# Design review: a minibinder against a SnoaL-like domain-containing protein

Target, a SnoaL-like domain-containing protein: MTTLTITKSAPPEWLLAFWKEIDDKTFGKGFDCFVEDATCRLGVAEWNGRETIRENLRAFIDTGFTAHHDVVEYWDGGLLKIFRGIVTMKPNDSSKPTVKPTMTHFFYMDEGEPSKVRSWIGSVGPVQF

Starting binder, 91 residues: GLGPVITDGSLTLPNSPDLRFIHEEQRGDVSFAFLRSLKPDEDGRYTVAVFAFDGDRTYVFAYSALEDEIDDEFFDEVIDDVLELVEELEQ

Predicted starting complex, target first:
């Protein structure tokens, strides 16, 4: 059994910029935080490649809601960065309720290019993908 | 395996890029995330990384288990063990 402890710190500007692009539906240079062959496992989804991640996130968001990601907690463990928070999802259909599931995300950085993300592993509460 | 390892705000997890979520649970003020390796080792054992978020710190534990051992009882037993260990470490 291996145990490590990480103390909380402020979320970095690049992380907030990444989520802001998703929230604003711009899907631009914030994705440069990923290496080209990065992977994402988000719920049941598995996406391989930075451009595939971008395209599938945009397609998911375009299904009819507005999202806002509030990063509440961030832990910088060097090659593993962990953040948690709330994603507010407001359907475009005003007859459907806004939901605010918690989110937990792990960014495993690339060993050769440690300023960039190699593997994204995430979970959002009861959200269908 | 190794016992608990405490580091002062720094975490290095060898060989962890190929994990996936398998379980999440809230126990009181502590949130738990269980991640499992995608592939087992040659003995059929998966690595299960357990993250305990207690507000100010995140504690990380690693377990080795066969696929059929990873069930609701496993999650409950690990959470109970982790809560005891975290309580001892905070003393």
């Amino acid at each position: 059994m291996t145990t490590l402890t990480i103390t909380k710190s402020a979320p970095p500007e690049w992380l907030l910029a990444f989520w802001k692009e998703i929230d604003d539906k711009t899907f631009g240079k914030g994705f440069d935080c990923f290496v080209e062959d990065a992977t994402c496992r988000l719920g049941v989804a598995e996406w391989n490649g930075r451009e595939t991640i971008r395209e599938n996130l945009r397609a998911f968001i375009d299904t009819g809601f507005t999202a806002h990601h509030d990063v509440v907690e961030y832990w910088d463990g060097g090659l593993l960065k962990i953040f948690r928070g709330i994603v507010t999802m407001k359907p475009n259909d005003s007859s459907k309720p806004t939901v605010k599931p918690t989110m937990t995300h792990f960014f495993y950085m690339d060993e050769g290019e440690p300023s960039k993300v190699r593997s994204w592993i995430g979970s959002v509460g009861p959200v269908q993908f | 395996g190794l016992g608990p390892v405490i580091t002062d705000g720094s975490l290095t997890l060898p060989n962890s890029p190929d994990l996936r979520f398998i379980h999440e649970e809230q126990r009181g003020d502590v949130s738990f995330a269980f991640l499992r390796s995608l592939k087992p080792d040659e003995d059929g054992r998966y690595t299960v990384a357990v993250f305990a978020f207690d507000g100010d710190r995140t504690y990380v534990f690693a377990y080795s288990a066969l696929e059929d051992e990873i069930d609701d009882e496993f999650f409950d037993e690990v959470i109970d063990d982790v809560l005891e260990l975290v309580e001892e470490l905070e003393q």

The site lay mostly on the target's β-strands. Target residues Trp75, Leu80, Ile82, Phe106, Tyr108 and Ile121 offered a largely hydrophobic surface, accompanied by the polar Arg41, Glu73, Arg84, Thr104 and Ser123. The site also took in the target's N-terminal segment, Met1 to Lys8.

Every structure and binding outcome described here was computed, and none was measured. Each trial mutated the best design so far, called the parent sequence, and was judged against it. All mutations were in the binder.

## Trial 1: F21T

F21T was predicted to leave the binder far less able to bind the target. Phe21, on the binder's first strand, had rested against target Thr104, Phe106 and Ile121 to Ser123. With threonine, no reliable complex emerged. The small polar side chain probably could not cover the surface the ring had buried.

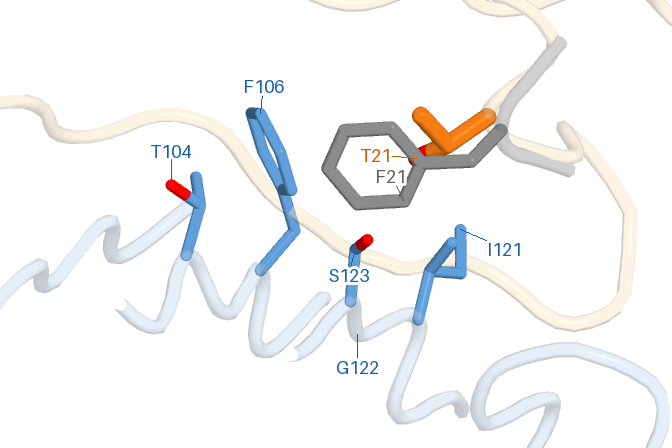
F21T laid onto the parent's pose near target Thr104, Phe106 and Ile121 to Ser123, with the old side chain gray, the new one orange and target residues blue. Each close-up shows one of several predicted models, with close polar atoms joined by dashes; the text follows the consensus of the predictions, so the two can differ.

## Trial 2: L85E

L85E was computed to be unfavorable for binding. Leu85, in the binder's helix, had made no consistent contact with the target, yet the variant could not be placed with confidence. The contacts did not explain this, although a charge may have disturbed the helix's own packing.

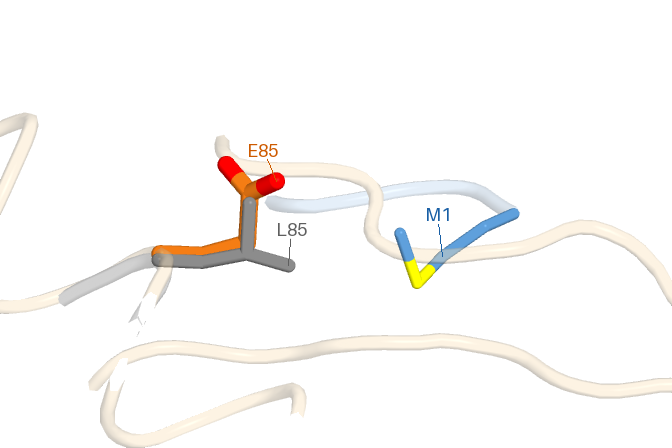
L85E laid onto the parent's pose, with target Met1.

## Trial 3: P4Q+T7A

For P4Q+T7A, the modelled result was a large loss of binding relative to the parent sequence. Neither loop residue had engaged the target steadily, and the variant's placement was uncertain. Losing proline's rigidity or threonine's hydroxyl may have altered the loop, but the contacts offered no explanation.

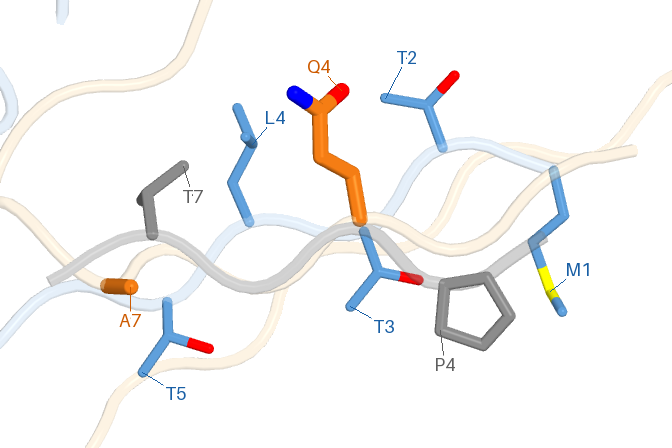
P4Q+T7A superimposed on the parent's pose, with target Met1 to Thr5.

## Trial 4: L35I

L35I was predicted to be an affinity-reducing change. Leu35, on the binder's second strand, had packed against target Phe106, whereas the variant had no dependable binding mode. Isoleucine is similarly hydrophobic but branches closer to the backbone, so shape probably mattered here.

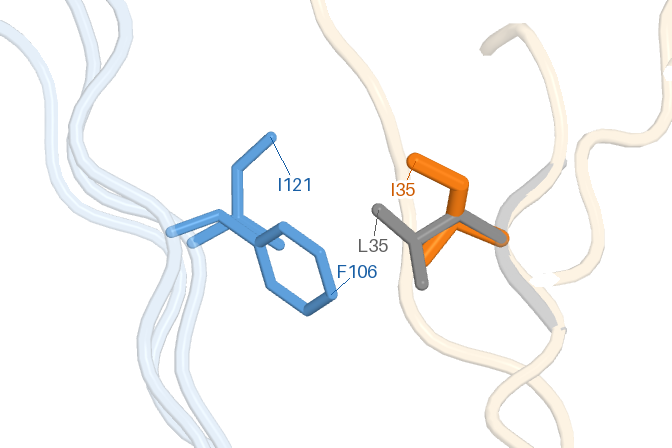
L35I laid onto the parent's pose beside target Phe106 and Ile121.

## Trial 5: S31A

The S31A variant's modelled grip on the target was looser than before. Ser31, on the binder's second strand, had hydrogen-bonded to target Arg84. Alanine lacks the necessary hydroxyl, and the complex became uncertain, though this did not establish that the bond itself was required.

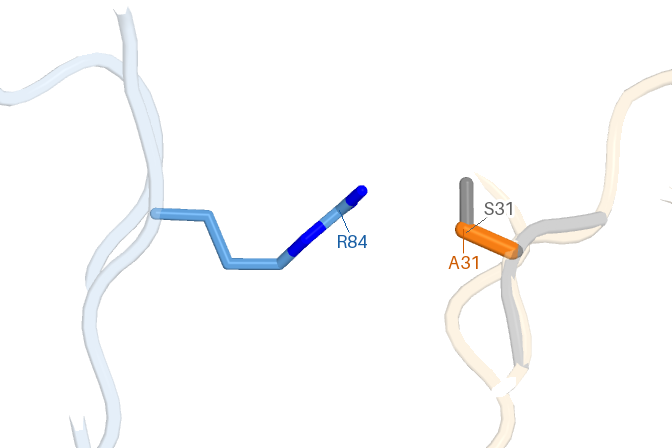
S31A superimposed on the parent's pose beside target Arg84.

## Trial 6: L13R

L13R was expected to be highly detrimental to binding. The binder's loop residue Leu13 had only grazed target Leu80 and Tyr108, and the arginine variant found no convincing placement. Such light contact hardly explained the loss, though a charge may have been poorly tolerated near this hydrophobic surface. The starting design remained the parent sequence.

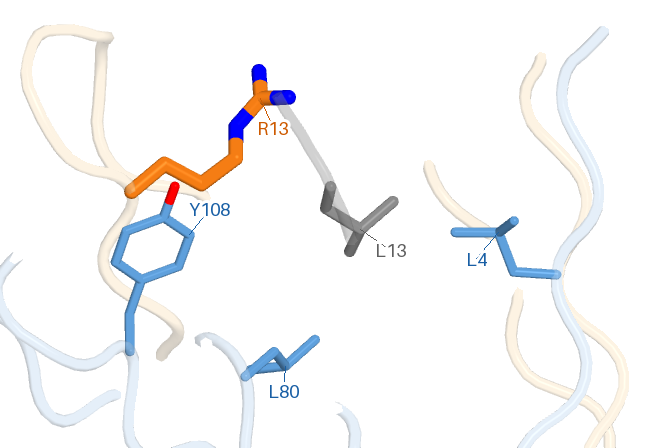
L13R laid onto the parent's pose near target Leu4, Leu80 and Tyr108.

## Trial 7: T58A

T58A was predicted to leave the binder better able to bind the target. Thr58, on the binder's fourth strand, had packed against target Trp75. Alanine kept that contact and added a backbone-to-backbone hydrogen bond with target Ile6, the kind that joins neighboring β-strands. A smaller side chain may have let the strands settle together more easily. T58A was carried forward.

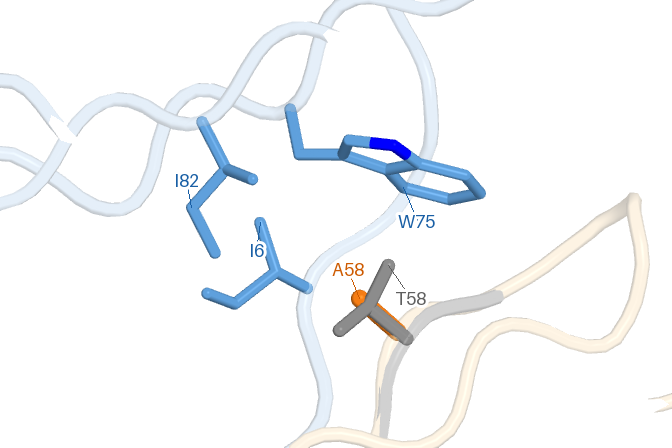
T58A with target Ile6, Trp75 and Ile82.

## Trial 8: L11P+R57T

L11P+R57T was computed to be favorable for binding. In the parent sequence, loop residue Leu11 had leaned on target Thr3, while proline only brushed target Tyr108. On the binder's fourth strand, Arg57 had skimmed target Thr5, Ile6 and Trp75, and its replacement packed against Thr5.

Binder Asp56 gained a salt bridge with target Lys8 and a backbone hydrogen bond to target Trp75. Binder Val60 met target Leu4, while binder Pro17 lost its backbone hydrogen bond to target Ser119. Threonine's preference for strands may have helped, but neither mutation was tested alone. Both were kept.

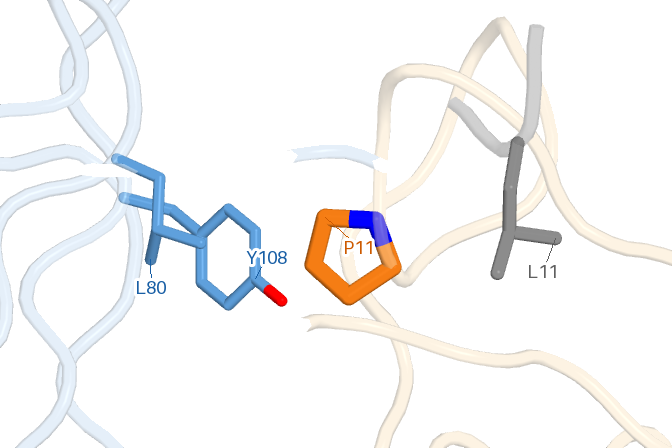
L11P, with the earlier binder laid onto the new pose near target Leu80 and Tyr108.

## Trial 9: G9S+F21P

For G9S+F21P, the predicted result was a large loss of binding. Binder loop residue Gly9 had lightly touched target Leu4, and serine made no lasting contact. Of the broad target patch under binder Phe21, proline reached only Ile121, and binder Asp56 lost its bond to target Trp75. As with F21T, removing the ring was a plausible cause, though G9S may have contributed.

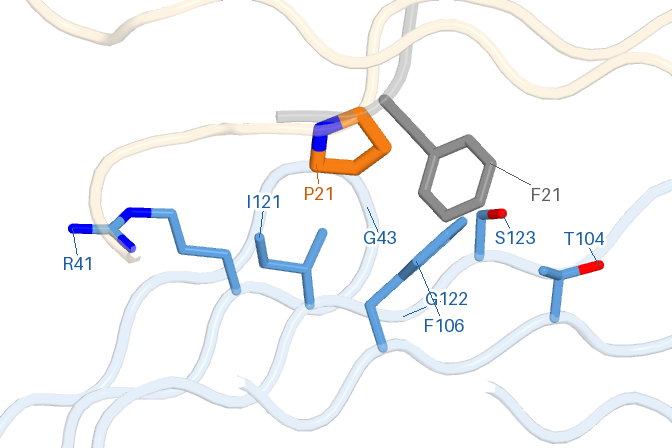
F21P with target residues including Thr104, Phe106, Ile121 and Ser123.

## Trial 10: F51R+F53L+L89N

F51R+F53L+L89N was modelled as a strongly affinity-reducing change. On the binder's third strand, Phe51 had covered target Leu80, Ile82 and Phe106, and its neighbor Phe53 had covered target Trp75, Ile82 and Arg84. Leu89, in the binder's helix, had lain against target Met1 and Thr3. The variant gave no trustworthy complex. Putting a charge into a hydrophobic patch while reducing other nonpolar contacts probably undermined the interface.

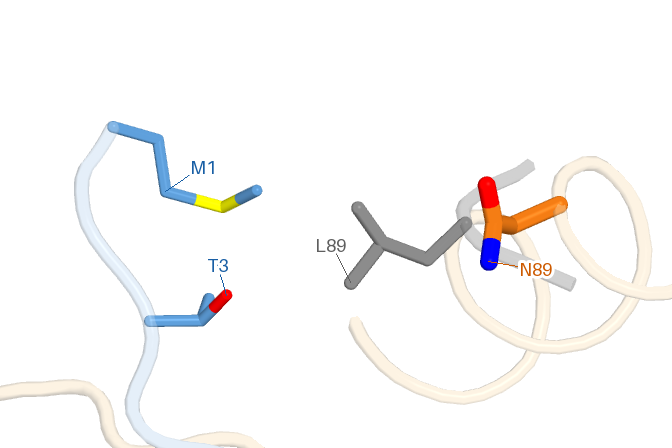
L89N laid onto the parent's pose beside target Met1 and Thr3.

## Trial 11: F51R+A58P

The F51R+A58P variant's predicted grip was far looser than before, and its position on the target was unresolved. Arginine again replaced the ring facing target Leu80, Ile82 and Phe106. Proline, which has no backbone amide hydrogen, replaced the alanine that paired with target Ile6 and touched target Trp75. Either mutation could have been enough.

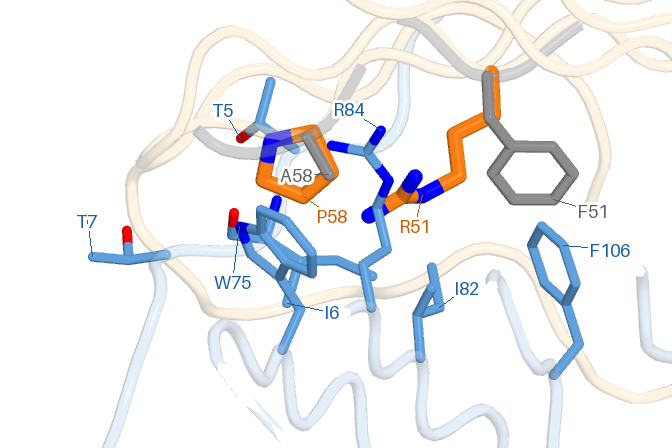
F51R+A58P superimposed on the parent's pose, with target residues including Ile6, Trp75, Ile82 and Phe106.

## Trial 12: I6E+N15L+S31G

I6E+N15L+S31G was expected to be beneficial for binding. Binder loop residues Ile6 and Asn15 had lacked steady target contacts. The new Glu6 packed against target Met1 and hydrogen-bonded to its backbone, while binder Leu15 grazed target Tyr108. Binder Pro4, Leu13 and Pro14 gained packing against target Met1, Leu79 and Leu4, respectively.

Binder Gly31 only brushed target Arg84, so the serine's hydrogen bond was dispensable in this combination. The bond from binder Asp56 to target Trp75 also disappeared. Better seating of the loop may have outweighed these losses, though no single mutation could be credited. All three entered the parent sequence.

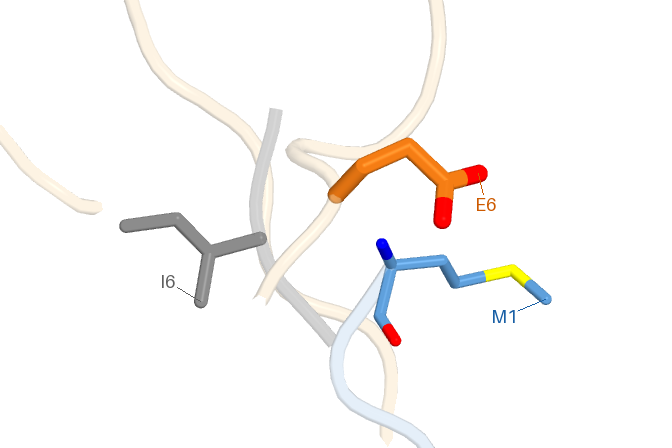
I6E beside target Met1.

## Trial 13: L35I+F53E+A58V

L35I+F53E+A58V was predicted to leave the binder far less able to bind. Binder Ile35 kept target Phe106 but lost Ile121, while binder Val58 retained alanine's contacts. Binder Glu53 still touched target Trp75 and formed a salt bridge with target Arg84, but it lost target Ile82 and approached the like-charged target Glu73.

The pose shifted, and the binder's loop released target Met1 and Leu79, although binder Asp56 gained contacts with target Lys8 and Trp75. The new salt bridge apparently could not offset lost packing and possible repulsion.

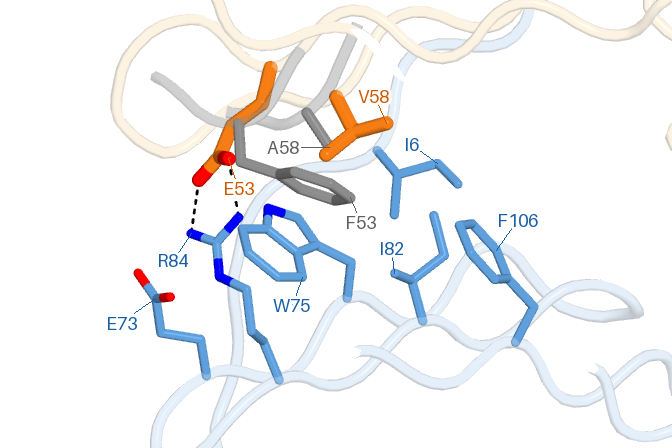
F53E+A58V with target Ile6, Glu73, Trp75, Ile82, Arg84 and Phe106.

## Trial 14: E6V+A58T

E6V+A58T was computed to be unfavorable for binding. Binder Val6 still touched target Met1 but lacked glutamate's hydrogen bond. Binder Thr58 kept alanine's contacts, including the pairing with target Ile6, and added a hydrogen bond to target Trp75. Other contacts appeared, among them a backbone hydrogen bond from binder Val60 to target Thr3, but binder Leu13 and Pro14 left target Leu79 and Leu4. The loop's losses may have outweighed the new bonds.

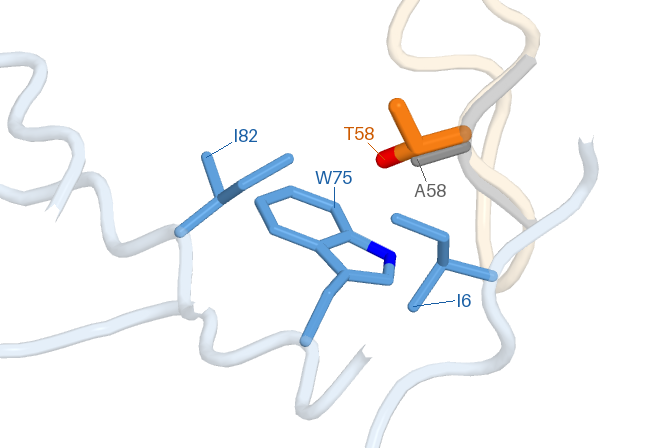
A58T with target Ile6, Trp75 and Ile82.

## Trial 15: E6L+L15I+S16Y

For E6L+L15I+S16Y, the modelled result was a loss of binding relative to the parent sequence. Binder Leu6 packed against target Thr2 instead of bonding to Met1, and binder loop positions 15 and 16 lost their faint contact with target Tyr108. Binder Leu13 and Pro14 again lost their packing. New backbone hydrogen bonds from binder Pro17 and Asp56 to target Arg41 and Trp75 apparently did not compensate.

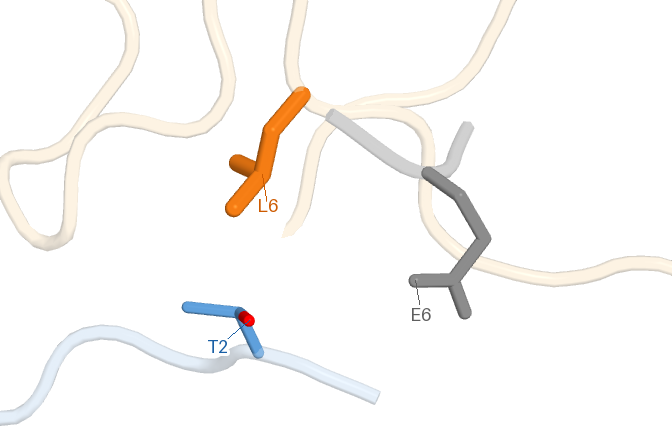
E6L, with the earlier binder laid onto the new pose beside target Thr2.

## Trial 16: D56E

D56E was predicted to be roughly affinity-neutral. This binder loop position kept its backbone pairing with target Lys8, lost the salt bridge to it and gained a backbone hydrogen bond to target Trp75. Binder Leu13 left target Leu79. The changes may have balanced, suggesting that neither lost contact was essential. The parent sequence kept Asp56.

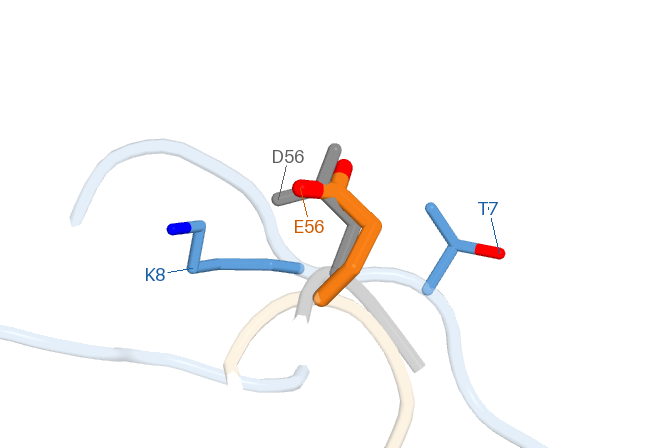
D56E with target Thr7 and Lys8.

## Trial 17: F53V

The F53V variant's computed grip was far looser than before. Valine still reached target Trp75 and Arg84 but, like glutamate earlier, missed target Ile82. Binder Phe51 and Asp56 picked up contacts, while binder Glu6 lost its hydrogen bond and binder Pro14 and Ala33 left target Leu4 and Phe106. This single mutation suggested that hydrophobicity alone was insufficient at position 53 without the ring's reach.

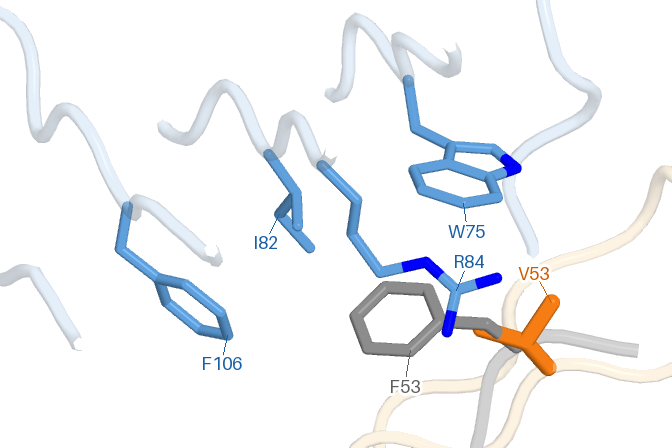
F53V with target Trp75, Ile82, Arg84 and Phe106.

## Trial 18: R20M+A58L+Y59F

R20M+A58L+Y59F was expected to be detrimental to binding. Arg20, on the binder's first strand, had skimmed target Arg41, Val44 and Ile121, whereas methionine made no regular contact. On the binder's fourth strand, Leu58 kept alanine's contacts and added packing against target Ile6, and binder Phe59 touched target Thr5 as tyrosine had. Binder Glu6 and Leu13, however, lost target Met1 and Leu79. Those losses may have mattered, but they could not be traced to one mutation.

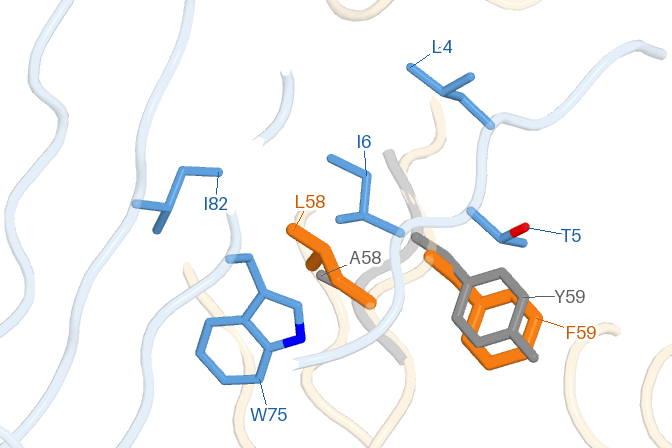
A58L+Y59F with target Leu4, Thr5, Ile6, Trp75 and Ile82.

## The final design

The best design came from trial 12 and carried I6E+L11P+N15L+S31G+R57T+T58A. It was predicted to bind far better than the starting design, with a confidently modelled interface.

Final binder: GLGPVETDGSPTLPLSPDLRFIHEEQRGDVGFAFLRSLKPDEDGRYTVAVFAFDGDTAYVFAYSALEDEIDDEFFDEVIDDVLELVEELEQ

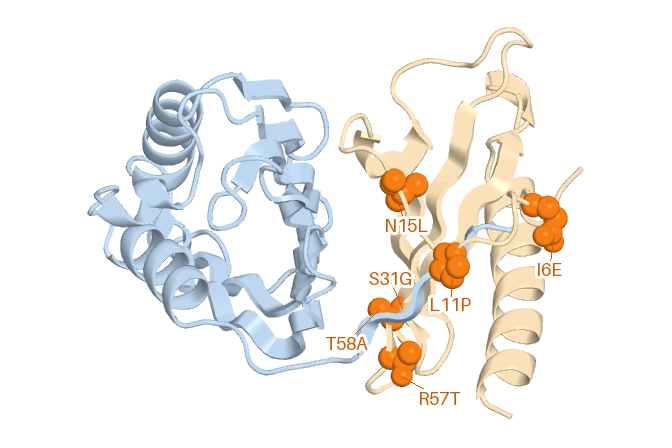
The final complex, with the target pale blue, the binder pale orange and side chains that differ from the start as orange spheres.

## What this target wants from a binder

The predictions favored large aromatic side chains over the target's hydrophobic strands. Binder Phe21 covered target Thr104, Phe106, Gly122 and Ser123, and binder Phe53 spanned target Trp75, Ile82 and Arg84. Single mutations supported both. Binder Phe51 lay over target Leu80, Ile82 and Phe106, though it was only mutated in combinations. At binder position 35, leucine was preferred to isoleucine.

They also favored backbone pairing of binder positions 56, 58 and 60 with target Lys8, Ile6 and Leu4. A small side chain suited position 58, where alanine gave the only gain isolated to one mutation, and either acidic residue served at 56. Designs with binder Glu6 bonded to target Met1 fared better than those with valine or leucine there, although other mutations accompanied each comparison.

The predictions argued against shrinking the aromatic residues, placing charges on or near the hydrophobic patch, and putting proline in interface strands. Extra hydrogen bonds or salt bridges did not reliably improve modelled binding when packing was lost elsewhere.